# A minibinder against Dictyostelium cytochrome b-c1 subunit 7

The target is the probable cytochrome b-c1 complex subunit 7 of Dictyostelium discoideum.

Target sequence: MSILKLLPQSFVSSLQKSSWVEYRKMGLYFADLYNNTEANQEVYRRLPFDVLVQRDRRLRVAIDLSLKKQLLPESEWSDNQKDFEFTEMIEKYTEQVERENDLRRSFRE

Starting binder, 74 residues: SLLSREEILAVVEEGREIVLSAAERHGVLLSELDEFDVRELVGMMVYKKSGSPEQAHEAMRLFTPVFREMRRAQ

Folding the sequences together gives this model.
């Protein structure tokens, strides 16, 4: 059940007008939008191969759609659960990489 | 405009209160709520104030353990 159904419609509409999930209409997940930092580069090196392949597919599709100024049909928009699950996985790897970087930094100081 | 960490935490706390109040008002258990929609509510609240997808995501991350604790405590 969605919490949004339990809230005043005017409040929900106000939030949805500034929706930040437009990337899902291009088939992307949130973590696909992260900046390409050194930490993120290391995270991508640690991802399972099939996850990397699917991410590459999502990026290729999104780039093509962007060039054509098109969106996917609504039935193909990114699922919020899968978006969050991927983003959570990236965050877990990121936390590990950052902890390792902090340890290395403290050792050298 | 970007929010301070204190401002983000205040929105997270506001989100906790909104979710609890709405669930109580409608007689809905927190376990019946889709946790992804609850997290996105908080993300939208931060995005509206900050215009920053990065801060919206930070708020969602901060809210994740908050919501899980709310469910566990119920």
């Amino acid at each position: 059940m969605s919490i949004l159904k339990l809230l005043p419609q005017s409040f929900v509409s106000s939030l949805q007008k500034s929706s930040w999930v437009e990337y899902r209409k291009m088939g992307l997940y949130f973590a696909d939008l992260y900046n390409n930092t050194e930490a993120n580069q290391e995270v991508y090196r640690r991802l399972p191969f099939d996850v990397l392949v699917q991410r590459d597919r999502r990026l290729r599709v999104a780039i093509d759609l962007s060039l054509k100024k098109q969106l996917l049909p609504e039935s193909e928009w990114s699922d919020n659960q899968k978006d969050f699950e991927f983003t959570e996985m990236i965050e877990k790897y990121t936390e590990q990489v950052e902890r390792e970087n902090d340890l290395r930094r403290s050792f050298r100081e | 405009s970007l929010l301070s960490r204190e401002e983000i935490l205040a929105v997270v706390e506001e989100g906790r209160e909104i979710v609890l109040s709405a669930a109580e008002r409608h007689g809905v258990l927190l376990s019946e709520l889709d946790e992804f929609d609850v997290r996105e509510l908080v993300g939208m609240m931060v995005y509206k104030k900050s215009g920053s997808p990065e801060q919206a995501h930070e708020a969602m991350r901060l809210f994740t353990p908050v919501f899980r604790e709310m469910r566990r405590a119920q």

The site joins the target's largely hydrophobic N-terminal stretch, Met1 to Leu15, to an aromatic patch of Trp20, Phe30 and Phe84. Polar Asn80 and Gln81 and acidic Glu88, Glu91 and Glu95 border that patch. The binder's first helix and following loop meet the N-terminal stretch, its third helix lies on the patch, and its second spans both.

All structures and binding effects here are computed rather than measured, and may be mistaken. Each round makes swaps in the parent, the best design so far.

## The second helix

Round 1. According to the prediction, D37T+R39M leaves the binder about as good at holding the target as before. Thr37 trades the aspartate's hydrogen bonds to target Ser2 and Asn80 for one to the backbone of Ile3. Met39 still rests on target Phe84 but cannot form the arginine's salt bridge to Glu88. The pose shifts without evident benefit, and the parent stays.

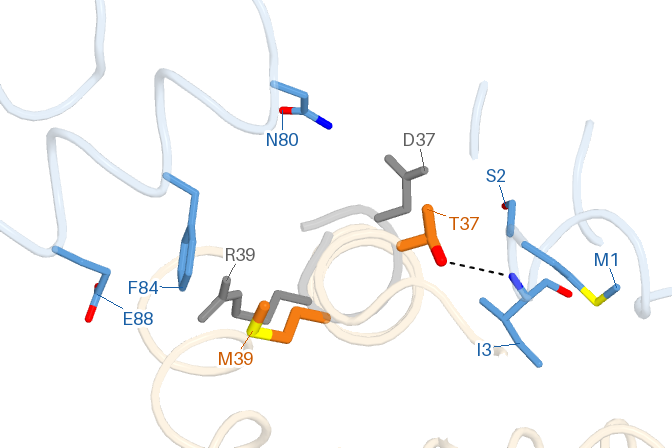
D37T+R39M near target Ser2, Ile3, Asn80, Phe84 and Glu88, with old side chains gray, new ones orange and target residues blue. Each close-up shows one of several predicted models, with close polar atoms joined by dashes; the text counts only contacts that most of the models share.

Round 2. My read on D37E+Y47F: probably a loss in predicted affinity. The longer Glu37 keeps the hydrogen bond to target Ser2 but loses the one to Asn80, while binder Leu41 and Met44 leave target Ile3 and Leu4. Phe47 keeps the ring against target Ser18 and Trp20 and adds Ser19. I suspect the glutamate unsettles the N-terminal packing, though it is not tested alone. Neither swap is kept.

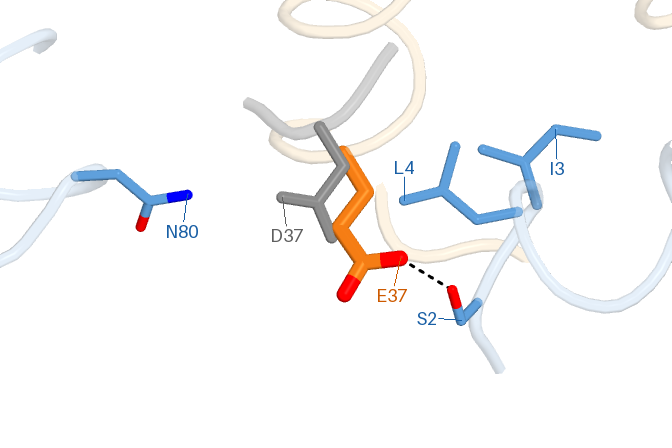
D37E beside target Ser2, Ile3, Leu4 and Asn80.

Round 3. Compared with the parent, the binder carrying Y47F+K48N shows essentially no change in computed affinity. Phe47 holds target Ser18 and Trp20 as the tyrosine does. Asn48 still touches target Leu15 but lacks the lysine's hydrogen bond to Ser14. Neither that bond nor the tyrosine hydroxyl appears essential here. The parent stays.

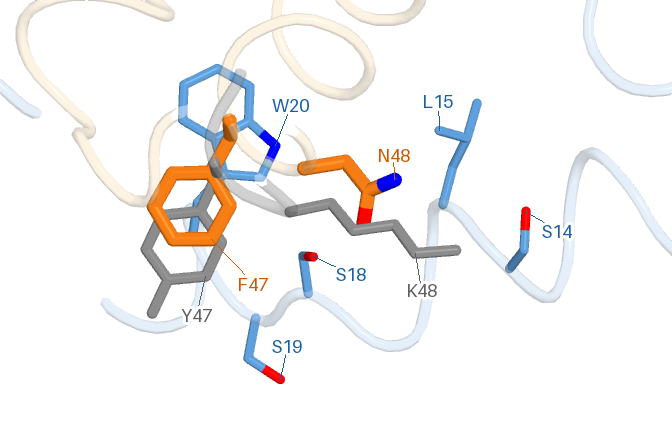
Y47F+K48N along target Ser14, Leu15, Ser18, Ser19 and Trp20.

## The aromatic patch and its surroundings

Round 4. Carrying F36T+H57Y, the binder is improved in modelled binding relative to the parent. His57 touches target Phe30 and Thr87. The larger Tyr57 also reaches Trp20 and Phe84 and hydrogen-bonds to both the backbone and side chain of target Glu88, so its polar-tipped ring seems to suit this border between aromatic and acidic surface.

Thr36 sits against target Asn80 instead of Gln81 and Phe84, and binder Arg61 gains a salt bridge to target Glu88. Either swap could be responsible, and both enter the new parent.

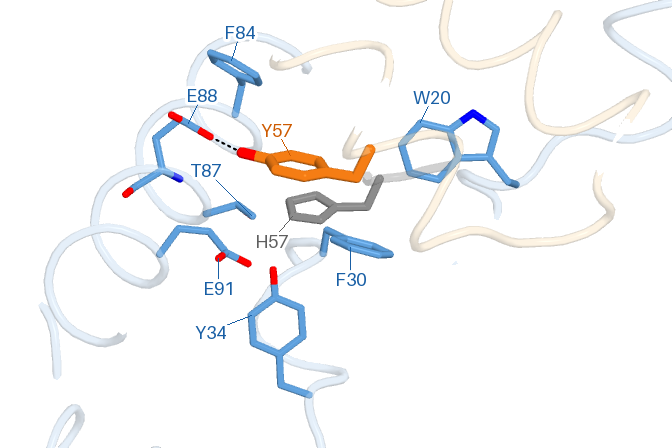
H57Y among target Trp20, Phe30, Phe84, Thr87 and Glu88.

Round 5. A note on Y57N+R61E: with these in place, the binder is expected to bind far worse. Asn57 retains target Phe30 and finds a hydrogen bond to Tyr34, but gives up Trp20, Phe84, Thr87 and Glu88. Glu61 replaces salt bridges to target Glu88 and Glu95 with a negative charge near Glu91. Lost packing and repulsion plausibly both contribute, and the pair is dropped.

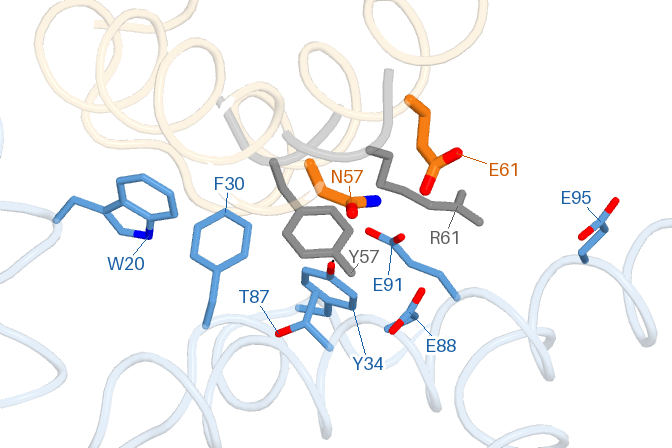
Y57N+R61E facing target Trp20, Phe30, Tyr34, Glu88, Glu91 and Glu95.

Round 6. With E17D+E69A, predicted affinity stays about where it was. Neither binder position has a lasting contact with the target before or after, which fits the small effect of shortening one acid and removing another. The parent is retained.

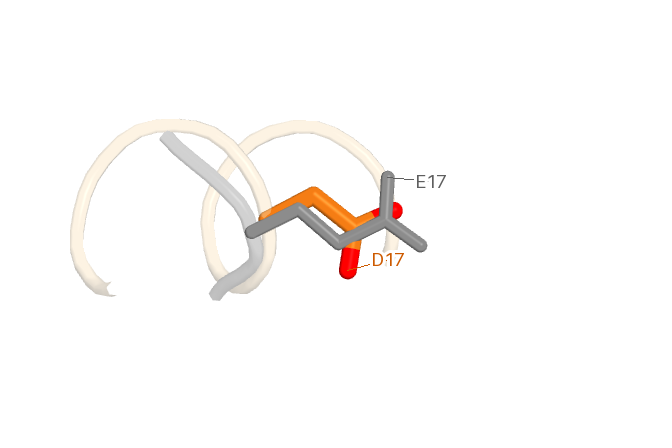
E17D, with no target residue close enough to draw.

Round 7. According to the prediction, G43V+Y47V makes the binder far worse at holding the target. Gly43 only grazes target Trp20, while Tyr47 covers Ser18, Ser19 and Trp20. After the swaps the pose shifts, both valines meet target Phe30, and position 47 loses Ser18 and Trp20. Added bulk at 43, the missing ring at 47, or both may spoil the fit around the tryptophan. Neither is kept.

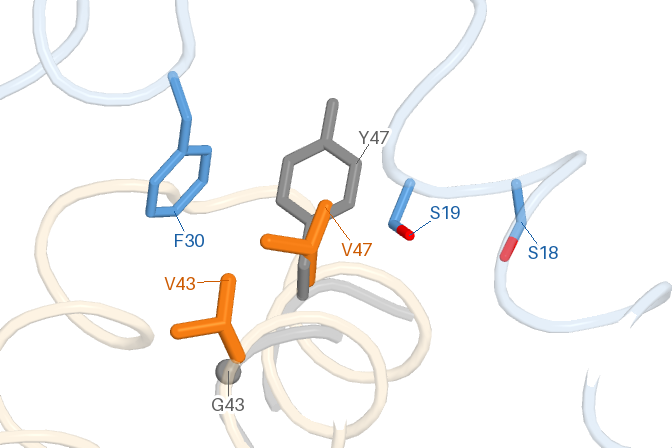
G43V+Y47V near target Ser18, Ser19 and Phe30, with the old binder laid onto the new pose.

Round 8. My read on D37E+Y57F: probably lower affinity, as modelled. Phe57 preserves the aromatic packing but has no hydroxyl to bond with target Glu88. Glu37 keeps target Ser2, yet binder Leu41 comes off target Ile3, as in round 2. Since D37E figures in that loss too, I cannot assign this one to the hydroxyl alone. The parent stands.

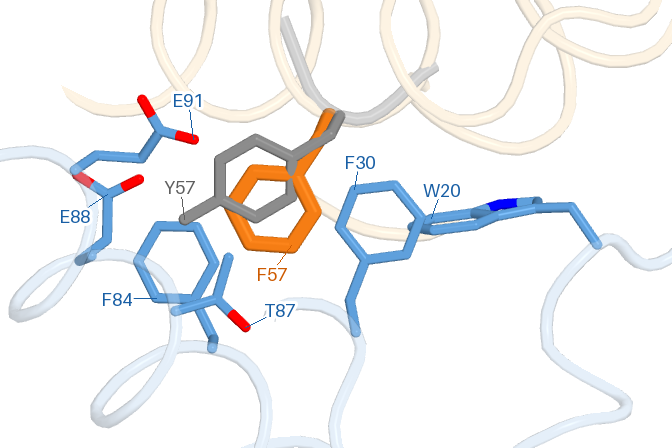
Y57F among target Trp20, Phe30, Phe84, Thr87 and Glu88.

## The loop and first helix

Round 9. Compared with the parent, the binder carrying E32L+D34Y shows a loss of predicted affinity. Both positions keep their main-chain hydrogen bonds with target Met1. Tyr34 also leans on Met1, but binder Leu33 loses its hold there. The ring may merely displace existing packing, and removing two acids could also matter. Both swaps are discarded.

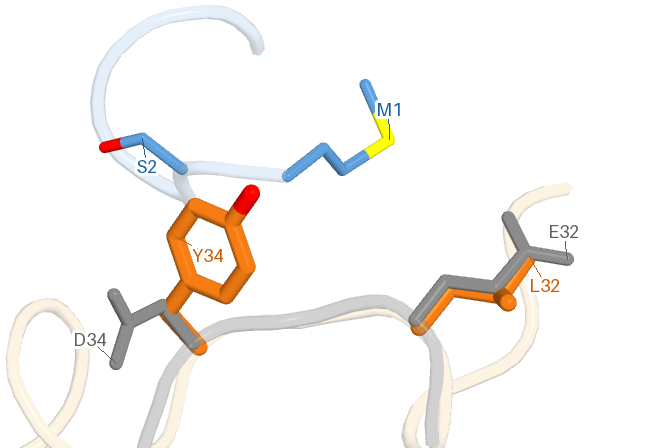
E32L+D34Y beside target Met1 and Ser2.

Round 10. With V11T+R25K, computed affinity rises. Position 11 makes no persistent target contact as valine or threonine. Arg25 just brushes target Leu6, and Lys25 has no stable partner on the target. The contacts do not explain the gain. Both swaps carry forward.

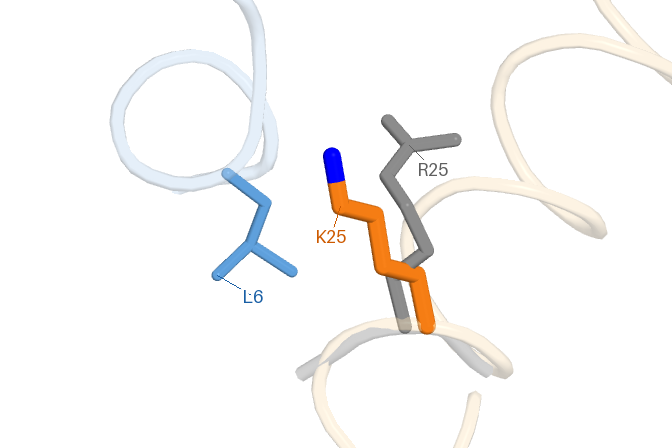
R25K near target Leu6.

## Packing across the helical face

Round 11. According to the prediction, V19L+Y47W greatly weakens the binder's hold. Leu19 touches target Ile3 just as valine does. Trp47 keeps target Ser19 but leaves Ser18 and Trp20 for Val21, Arg24 and Phe84, while binder Thr36 loses target Asn80 and Gln81. The double ring may be too large for the tyrosine's place, although a cost from Leu19 remains possible. The parent stays.

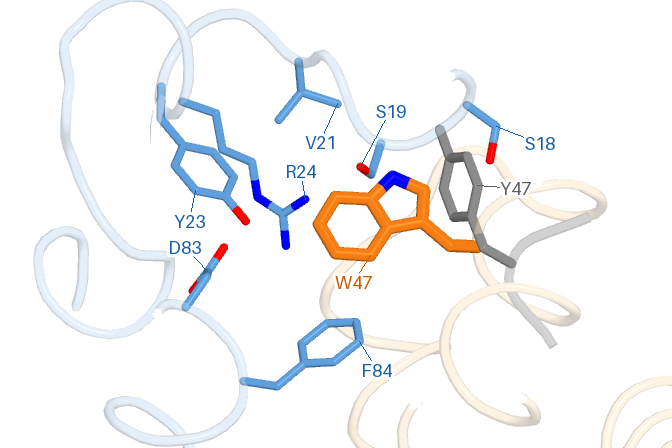
Y47W near target Ser18, Ser19, Val21, Arg24 and Phe84.

Round 12. My read on T36F+V38A: probably a large loss in predicted affinity. Phe36 lies against target Asn80 and Gln81 but cannot make the hydrogen bond to Gln81 that threonine has in this parent. Ala38 scarcely reaches target Ile3, which valine packs against. Binder Glu40 also loses its salt bridge to target Arg24. Either swap could be costly, and neither is kept.

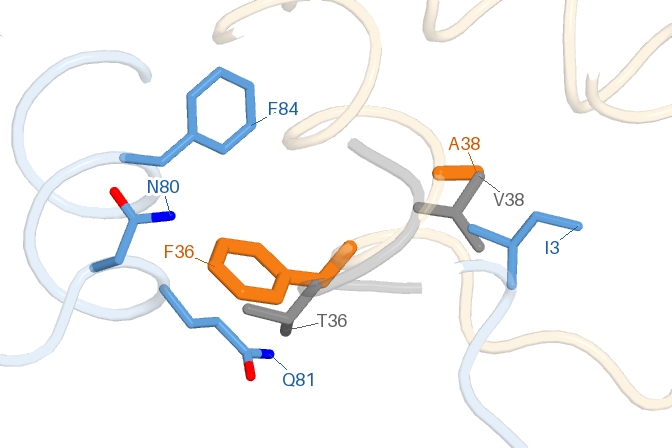
T36F+V38A with target Ile3, Asn80, Gln81 and Phe84.

Round 13. Against the parent, the binder carrying Y47F+R61E shows a steep drop in computed affinity. Phe47 retains the tyrosine's partners. Glu61 touches target Phe84 but forfeits the salt bridges to Glu88 and Glu95. As Y47F appears tolerated in round 3, charge reversal beside an acidic surface is the likelier cause. The pair is dropped.

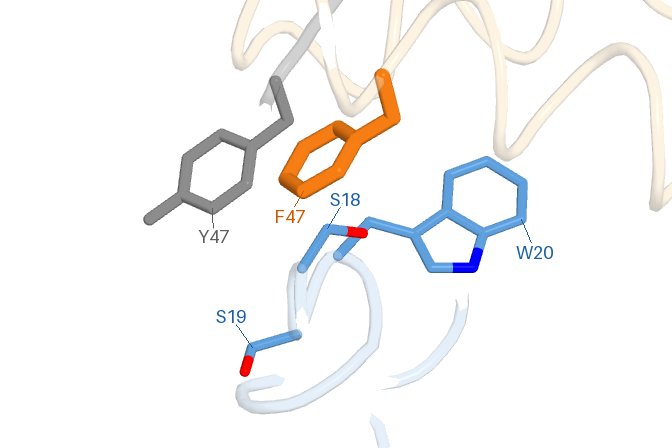
Y47F against target Ser18, Ser19 and Trp20.

Round 14. Carrying T36F+Y47F, the binder is severely impaired in modelled binding. Phe47 again keeps its contacts. Phe36 exchanges target Asn80 and the Gln81 hydrogen bond for packing along Gln81, Phe84 and Glu85, and binder Tyr57 loses its bonds to target Glu88. Together with round 12, this suggests that a bulky ring at 36 disturbs the polar contacts along this target helix. The parent stands.

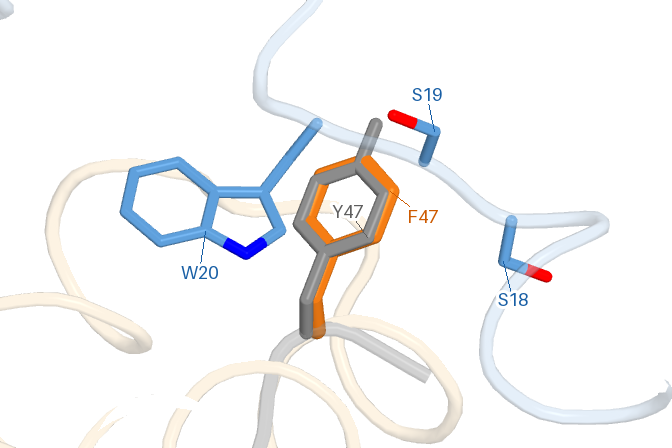
Y47F beside target Ser18, Ser19 and Trp20.

Round 15. A note on A22F+M60V: with these in place, predicted binding is far weaker. Ala22 sits lightly by target Ile3, Leu6 and Leu7, whereas Phe22 presses on Leu7 and Pro8. Val60 keeps methionine's partners, target Trp20 and Phe84, but binder Tyr57 again loses its bonds to Glu88. Bulk at 22 or the shorter, branched residue at 60 may change how the helices sit. Neither is kept.

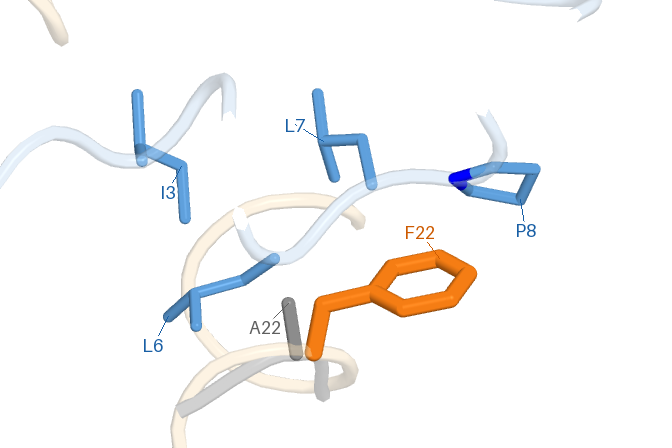
A22F near target Ile3, Leu6, Leu7 and Pro8.

Round 16. With Y47F+Y57S, expected affinity falls sharply. Phe47 holds the same contacts, but little Ser57 reaches only target Phe30, losing Trp20, Phe84, Thr87 and the bonds to Glu88. A hydroxyl apparently does little here without a ring to fill the patch and position it. The parent stays.

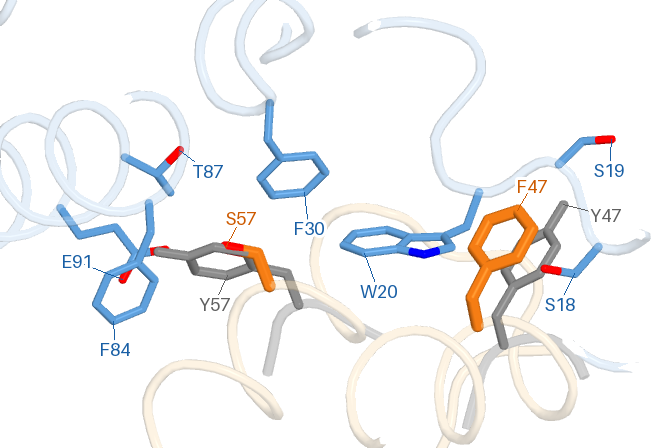
Y47F+Y57S with target Ser18, Ser19, Trp20, Phe30, Phe84 and Thr87.

Round 17. A note on R39L+V66I: with these in place, the binder is predicted to bind better. Leu39 gives up arginine's hydrogen bond to target Gln81 and stays on Phe84, a suitable partner for a nonpolar side chain. Binder Asp37 moves its hydrogen bond from target Ser2 to Asn80, and binder Asp34 gains packing against target Met1.

Position 66 has no lasting target contact either way, but could act through the fold. Nonpolar Met39 brings no gain alongside D37T in round 1, so hydrophobicity alone is an uncertain explanation. Both swaps carry forward.

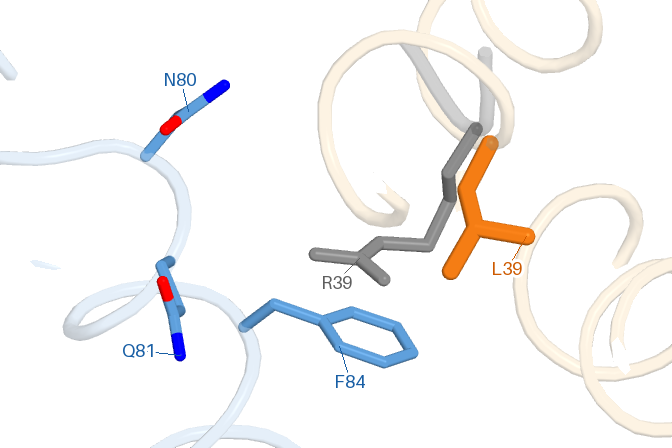
R39L beside target Asn80, Gln81 and Phe84.

## The whole interface

The best design comes from round 17 and carries V11T+R25K+F36T+R39L+H57Y+V66I. It is predicted to bind far better than the start, and its interface is modelled with confidence.

Final sequence: SLLSREEILATVEEGREIVLSAAEKHGVLLSELDETDVLELVGMMVYKKSGSPEQAYEAMRLFTPIFREMRRAQ

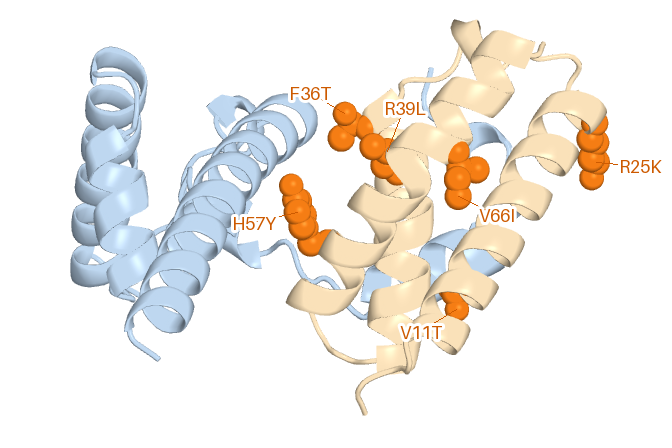
The final complex, with the target pale blue, the binder pale orange and side chains that differ from the start as orange spheres.

At the target's aromatic patch and acidic border, the predictions favor binder Tyr57, whose ring covers Phe30 and Phe84 while its hydroxyl reaches Glu88. They also favor a positive Arg61 facing target Glu88, Glu91 and Glu95. On the binder's second helix, they prefer small, polar Thr36 by target Asn80 and Gln81, accommodate Leu39 on Phe84, and favor a single ring at 47 against Trp20. Tyrosine is the safer ring there, although phenylalanine keeps the same packing.

Along the target's N-terminal stretch, the favored designs retain nonpolar binder Ile18, Val19, Leu33, Val38, Leu41 and Met44, a short side chain at 37, and the loop's backbone bonds to target Met1.

The predictions argue against glutamate at binder positions 37 or 61, a small residue at 57, phenylalanine at 36, and valine or tryptophan at 47. They also counsel caution in enlarging Ala22 or Gly43, shrinking Val38 or Met60, or replacing the loop's acids with bulky hydrophobic residues. Every swap is tested with a partner, so these single-position preferences remain inferences.